# Designing a minibinder for single-stranded DNA-binding protein

Target, single-stranded DNA-binding protein: MASRGLNKVMLIGNLGADPEVRYAANGNPIANVRIATTDSWKDKNSGETQERTEWHRVVFFGRLAEIVQQYLRKGSQIYVEGRLQTRKWTGQDGQERYTTEIVASDMQMLGGRSSGGSDYAPPSQQESSPASSGAPAGGGYDEPDDDIPF

Starting binder: SRKRYSKKEVQDQLQGYLDYSEIQLEDQMEPSDDGDGKYVLKLTDEEEEGMLQNFFDYMEDYVDEDEMEEMKKEIRKRFKEIKEELIKKYNQ

The predicted pose of the binder on its target:
Amino acid sequence: MASRGLNKVMLIGNLGADPEVRYAANGNPIANVRIATTDSWKDKNSGETQERTEWHRVVFFGRLAEIVQQYLRKGSQIYVEGRLQTRKWTGQDGQERYTTEIVASDMQMLGGRSSGGSDYAPPSQQESSPASSGAPAGGGYDEPDDDIPF
Amino acid sequence: SRKRYSKKEVQDQLQGYLDYSEIQLEDQMEPSDDGDGKYVLKLTDEEEEGMLQNFFDYMEDYVDEDEMEEMKKEIRKRFKEIKEELIKKYNQ
Repeated sequence: MASRGLNKVMLIGNLGADPEVRYAANGNPIANVRIATTDSWKDKNSGETQERTEWHRVVFFGRLAEIVQQYLRKGSQIYVEGRLQTRKWTGQDGQERYTTEIVASDMQMLGGRSSGGSDYAPPSQQESSPASSGAPAGGGYDEPDDDIPF
Repeated sequence: SRKRYSKKEVQDQLQGYLDYSEIQLEDQMEPSDDGDGKYVLKLTDEEEEGMLQNFFDYMEDYVDEDEMEEMKKEIRKRFKEIKEELIKKYNQ
């Protein structure tokens, strides 16, 4: 009997662009999004706050794809759960490439209240901190969220 | 926590994964290296099995063993049909 592993991903992050939707032959939508997650910490050597953004590819099908298409836009903050899946493809240069994406099983839109009409602003990119160190400025939620103690 | 899917929920998940898989497989259609003007699906048996096992592993938490065996037979048949239809479409 083969050993069973665990393949589970849980993310909270923001869409970097509007969802891209493709359609199967039967007309059902498949939605793809890019989600940014940003970590911050204090650099032990300099004492300055550092940020790092990771980008994740998430794919939705079925009813989730319909909801994503209808309600999500660039900057939307979501909770998503799913599993990793890696596919191989051949680039225009003839090289094999691998793409790992998260196949979503659940998604929740975030923004304090669950009702429509939330006035939450997207993360600001105008932070004037000492990011002049040459590191790319990451998009980040500047304000602490009461539902997330960090 | 684990919950059992209804038969409708199982079919919705199956169809959604097949829809997703169809798009993935279509992106794998490439001209043959033989120079015969034909298209082939560049997908190894191991890659295909990986796609199927990803779905099976997810569904194990939601269906019992007998339903799982029926689902496995159904998805393998429909996967084969998708591959055949893509090859036909690109070589008309």

All structures and binding outcomes described here were predicted by computation, and none was measured in an assay.

## Round 1

Given D27->K, E30->I and E60->D, the model expected greatly diminished binding. The binder's D27 and E60 had formed salt bridges with target R22 and R4, while its E30 hydrogen-bonded to target T90. The variant could not be placed reliably, but a lysine facing R22 was plausibly repelled. The starting design remained the parent sequence.

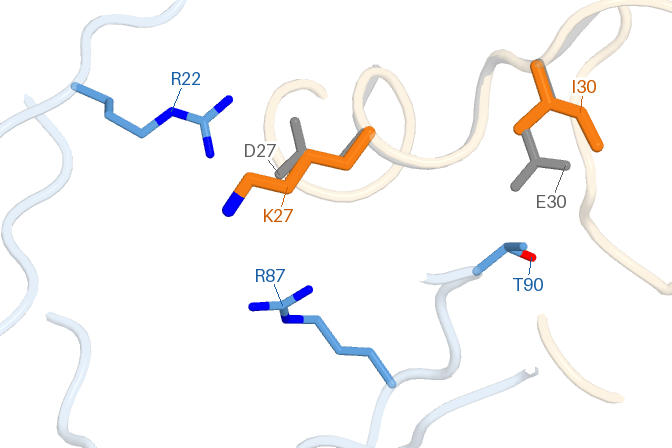
D27->K and E30->I overlaid on the earlier pose near target R22, R87 and T90, with old side chains gray, new ones orange and target residues blue. In every panel, a dashed line is a polar contact in that particular model; a bond that most other predictions lack is treated as absent in the text.

## Round 2

Relative to the parent sequence, D19->G, D27->G and D61->I weakened the predicted association. Binder G19 lost the hydrogen bonds to target N26 and N28, and G27 lost the bridge to target R22. The binder shifted, and its new contacts, including I61 against target S105, apparently did not compensate.

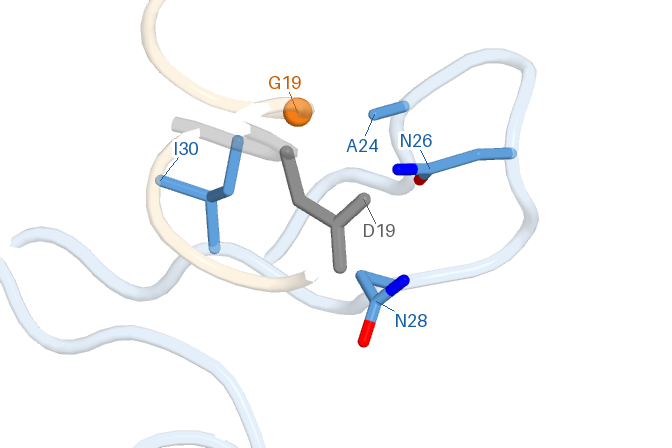
D19->G beside target A24, N26, N28 and I30.

## Round 3

Between the parent sequence and the G16->P, Y17->R, N54->A variant, the better predicted binder was the parent. In a shifted pose, binder R17 still contacted target F61 and Q85, but A54 lacked asparagine's hydrogen bonds to target R83 and the L84 backbone. Binder P16 rested against target F61 and G62, though proline may have strained the first helix.

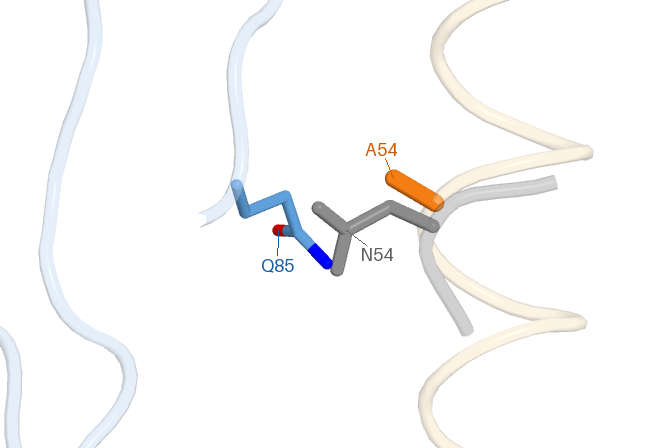
N54->A near target Q85, with the old binder overlaid on the new pose.

## Round 4

With I23->K and E47->Q applied, computed binding fell sharply. Binder I23 had lain against target R22 and I30, and E47 had paired with target K88. No dependable pose emerged, but adding positive charge and removing negative charge probably suited these basic neighbors poorly.

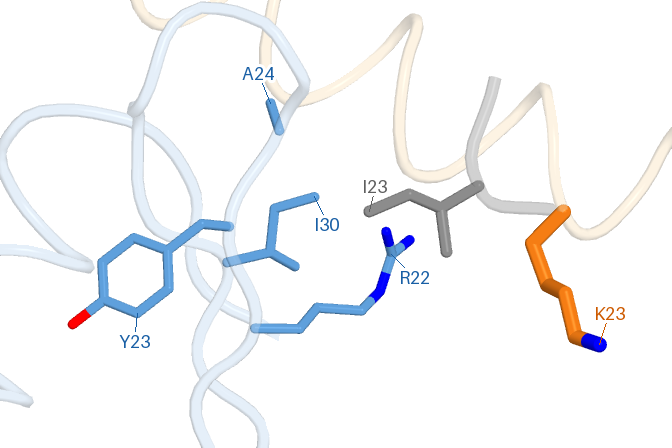
I23->K beside target R22, Y23, A24 and I30.

## Round 5

The Y17->F, Y20->F, E22->K variant was predicted to bind far more weakly than the parent sequence. Binder Y17, Y20 and E22 had hydrogen-bonded to target Q85, E101 and the A25 backbone, respectively. Losing the tyrosine hydroxyls or reversing the charge could have been responsible, but the variant's placement was uncertain.

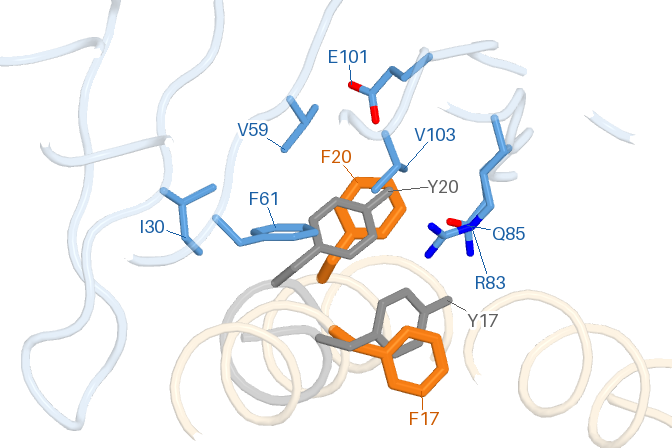
Y20->F and Y17->F near target V59, F61, Q85, E101 and V103.

## Round 6

Once I23->K, Y58->I and E60->L were made, the design was expected to bind much worse. Binder K23 only grazed target Y23 and A24, and binder Y20 lost its packing against target I30 and E101, suggesting a disrupted nonpolar patch. Binder I58 still reached target R83, while L60 lost the bridge to target R4.

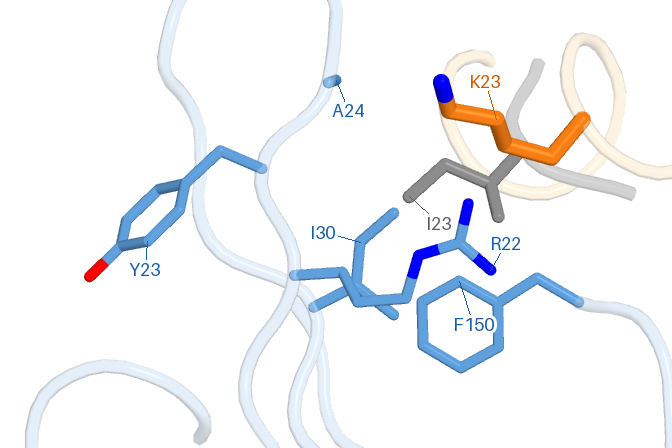
I23->K among target R22, Y23, A24, I30 and F150.

## Round 7

Given Y17->R and D19->E, the model expected severely diminished binding. It offered no trustworthy pose. Glutamate kept the charge of binder D19, but may have been too long for the hydrogen bonds to target N26 and N28. Arginine also removed the aromatic ring beside target F61.

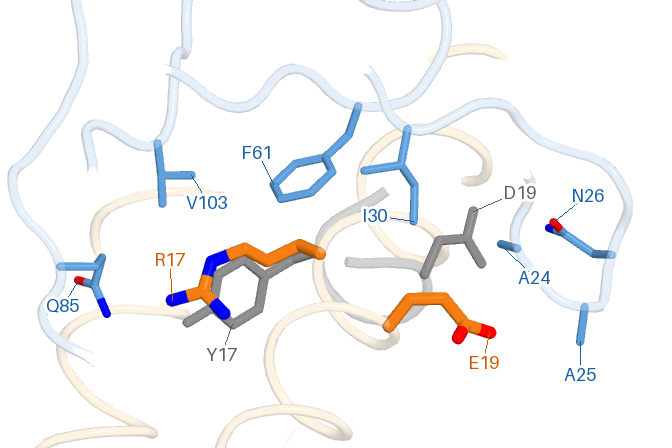
D19->E and Y17->R near target A24, N26, F61 and Q85.

## Round 8

Relative to the parent sequence, E22->K and D27->V greatly weakened the predicted association. The new contacts could not be established. Both replacements removed carboxylates, one that had bonded to the target's A25 backbone and one that had paired with its R22, suggesting that this stretch preferred acidic partners.

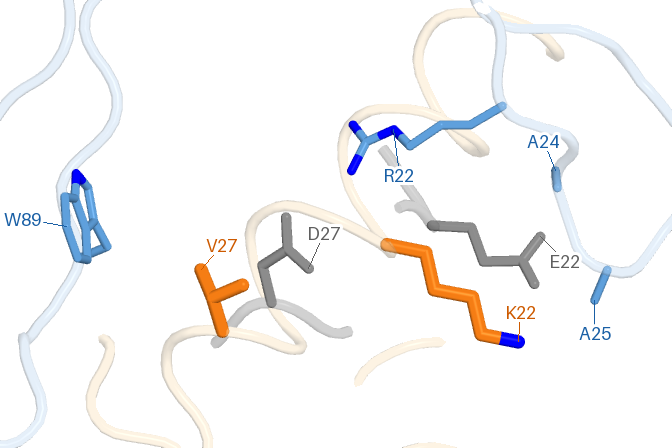
E22->K and D27->V near target R22, A24, A25 and W89.

## Round 9

Between the parent sequence and the I23->V, G50->N variant, the better predicted binder was the variant. Binder V23, smaller but still nonpolar, stayed against target R22 and I30, and binder E30 gained packing against target T90. Binder N50 made no lasting contact, although replacing a flexible glycine may have steadied the second helix. Neither replacement was tested alone, and both entered the parent sequence.

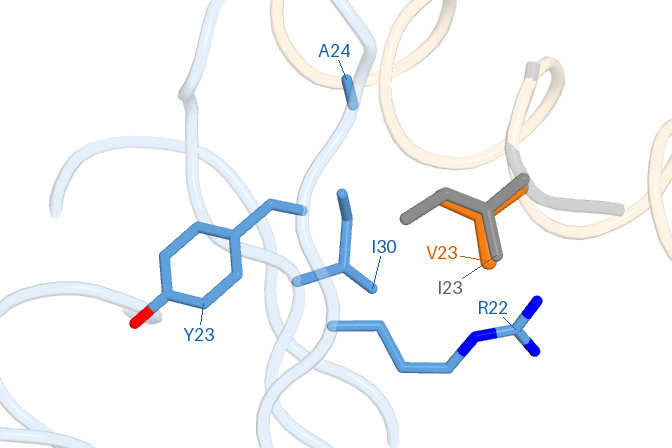
I23->V beside target R22, Y23, A24 and I30.

## Round 10

With G16->V and Y20->L applied, computed binding dropped steeply. Binder Y20 had covered target V59, F61 and V103 while hydrogen-bonding to E101, a combination leucine could not supply. Binder V16 may also have crowded target F61 and G62, though no reliable pose was available to show it.

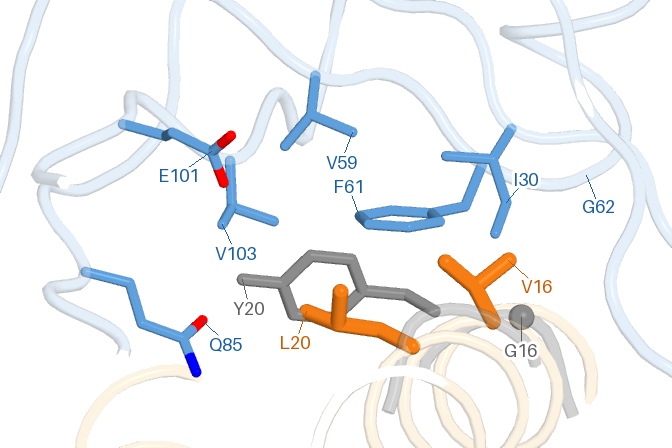
Y20->L and G16->V near target V59, F61, G62, E101 and V103.

## Round 11

The D33->K, E46->I variant was predicted to bind about as well as the parent sequence. Neither binder position engaged the target steadily, before or after, and binder E30 lost its packing against target T90 at little apparent cost. The replacements were not kept.

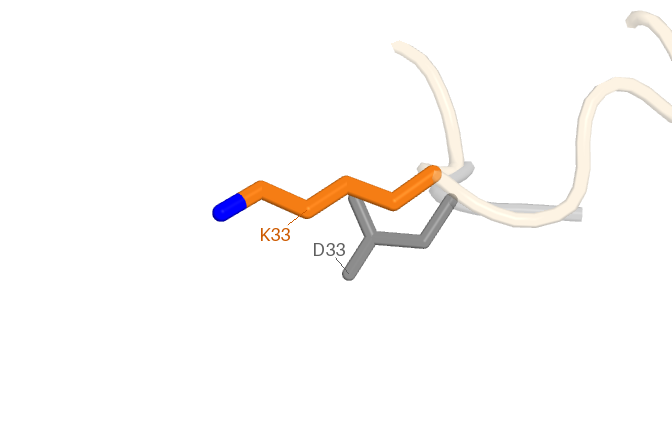
D33->K, with the old binder overlaid on the new pose and no target residue close enough to draw.

## Round 12

Once E22->D, D34->N and E60->S were made, the design was expected to bind much worse. The shorter binder D22 merely brushed target A25, losing the backbone hydrogen bond and the packing against A24. That loss may have contributed, but binder N34 and S60, both without steady target contacts, could have acted indirectly.

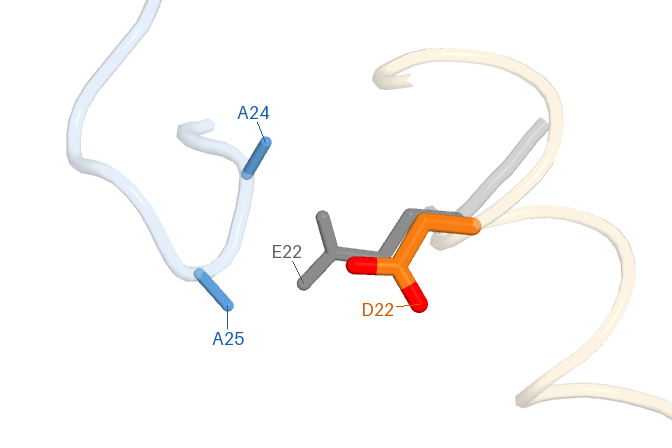
E22->D beside target A24 and A25.

## Round 13

Given E22->D, D33->K and D36->S, the model expected improved binding, and all three joined the parent sequence. This time binder D22 held both target A24 and the A25 backbone, so shortening alone could not explain round 12. The binder's loop residues K33 and S36 made no steady contact.

The binder shifted, giving up the hydrogen bonds from its Q28 and E30. In exchange, its E46 bridged to target K88, and its E47 reached target W89 and the T90 backbone. This rearrangement may explain the gain, though no single replacement could be credited.

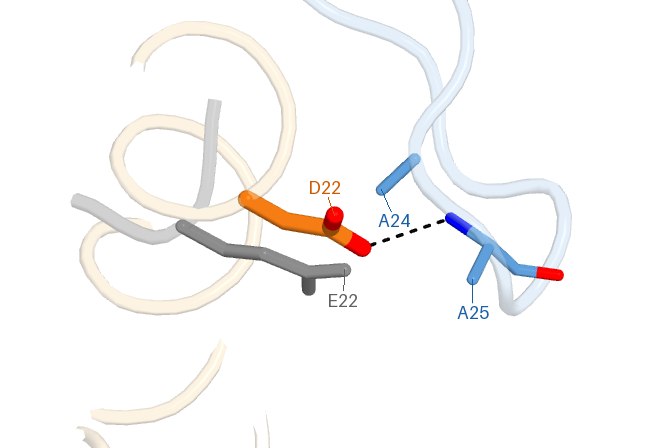
E22->D beside target A24 and A25.

## Round 14

Relative to the parent sequence, S32->A, M59->I and E85->A left the predicted association essentially unaltered. These binder positions, in a loop and the second and third helices, had no persistent target contact with either side chain. The parent was retained.

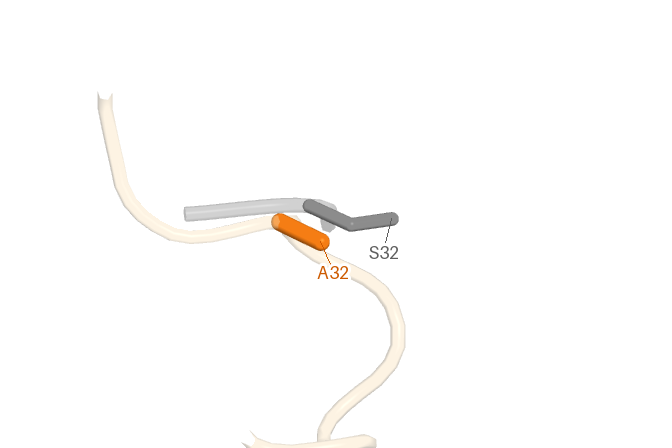
S32->A, with no target residue close enough to draw.

## Round 15

Between the parent sequence and the Q24->L, E46->I variant, the better predicted binder was the parent. Binder L24 still lay against target R87, but I46 lost the bridge to target K88, and binder E47 let go of target W89 and T90. E46->I had been tolerated in round 11, before that bridge existed, so its cost may have depended on the pose.

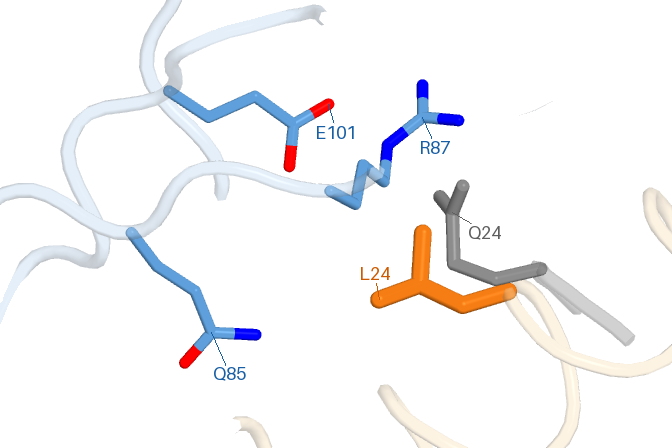
Q24->L near target Q85, R87 and E101.

## Round 16

With T44->L and E67->L applied, computed binding fell sharply, and neither was kept. Binder L44, in a loop, only skimmed target T90, and L67 had no steady target partner. Binder Y58 traded target F61 and V103 for R83, which lost its hydrogen bond to the binder's D57 backbone. The contacts did not reveal how the replacements caused this.

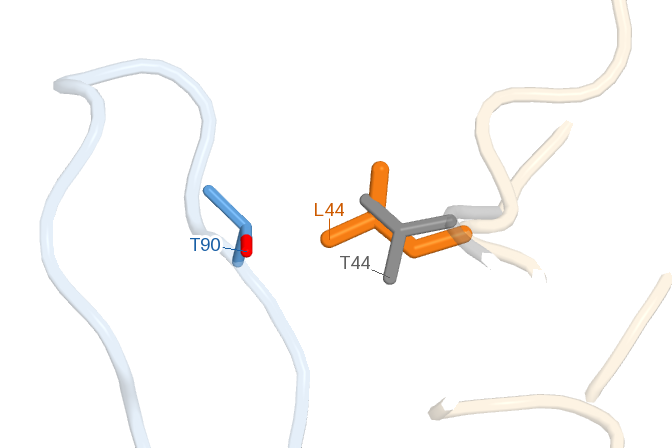
T44->L beside target T90.

## What this target wants from a binder

The best design came from round 13. It carried E22->D, I23->V, D33->K, D36->S and G50->N, and was predicted to bind far better than the start, with a confidently modelled interface.

Final binder: SRKRYSKKEVQDQLQGYLDYSDVQLEDQMEPSKDGSGKYVLKLTDEEEENMLQNFFDYMEDYVDEDEMEEMKKEIRKRFKEIKEELIKKYNQ

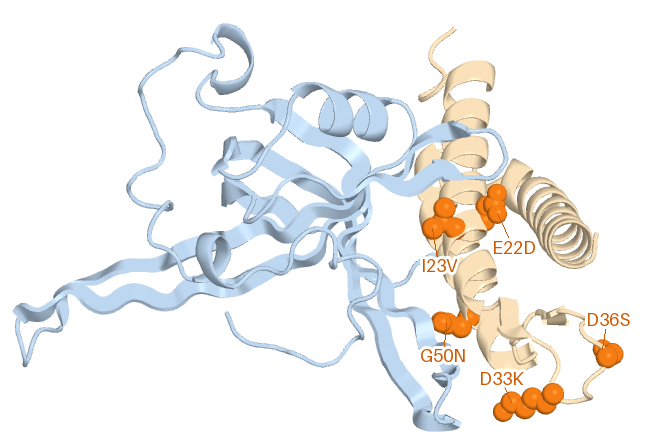
The final complex, with the target pale blue, the binder pale orange and side chains that differ from the start as orange spheres.

On the binder's first helix, the predictions favored tyrosines at 17 and 20, with rings against target F61 and hydrogen bonds to target Q85 and E101. They also favored a small nonpolar residue at 23 against target R22 and I30. Around it sat three acids: D19 for target N26 and N28, D22 or E22 for the target's A25 backbone, and D27 for target R22.

On the second helix, the favored design paired E46 and D61 with target K88 and R83. Its polar E47, N50 and N54 hydrogen-bonded to the target backbone at T90, K88 and T86, and its aromatic Y58 covered target F61 and V103.

Because replacements always came in groups, the warnings are inferences. The predictions argued against lysine at binder positions 22, 23 or 27, replacing Y17, D19, Y20 or D27, putting proline or valine at 16, and removing E46 once it had paired with target K88.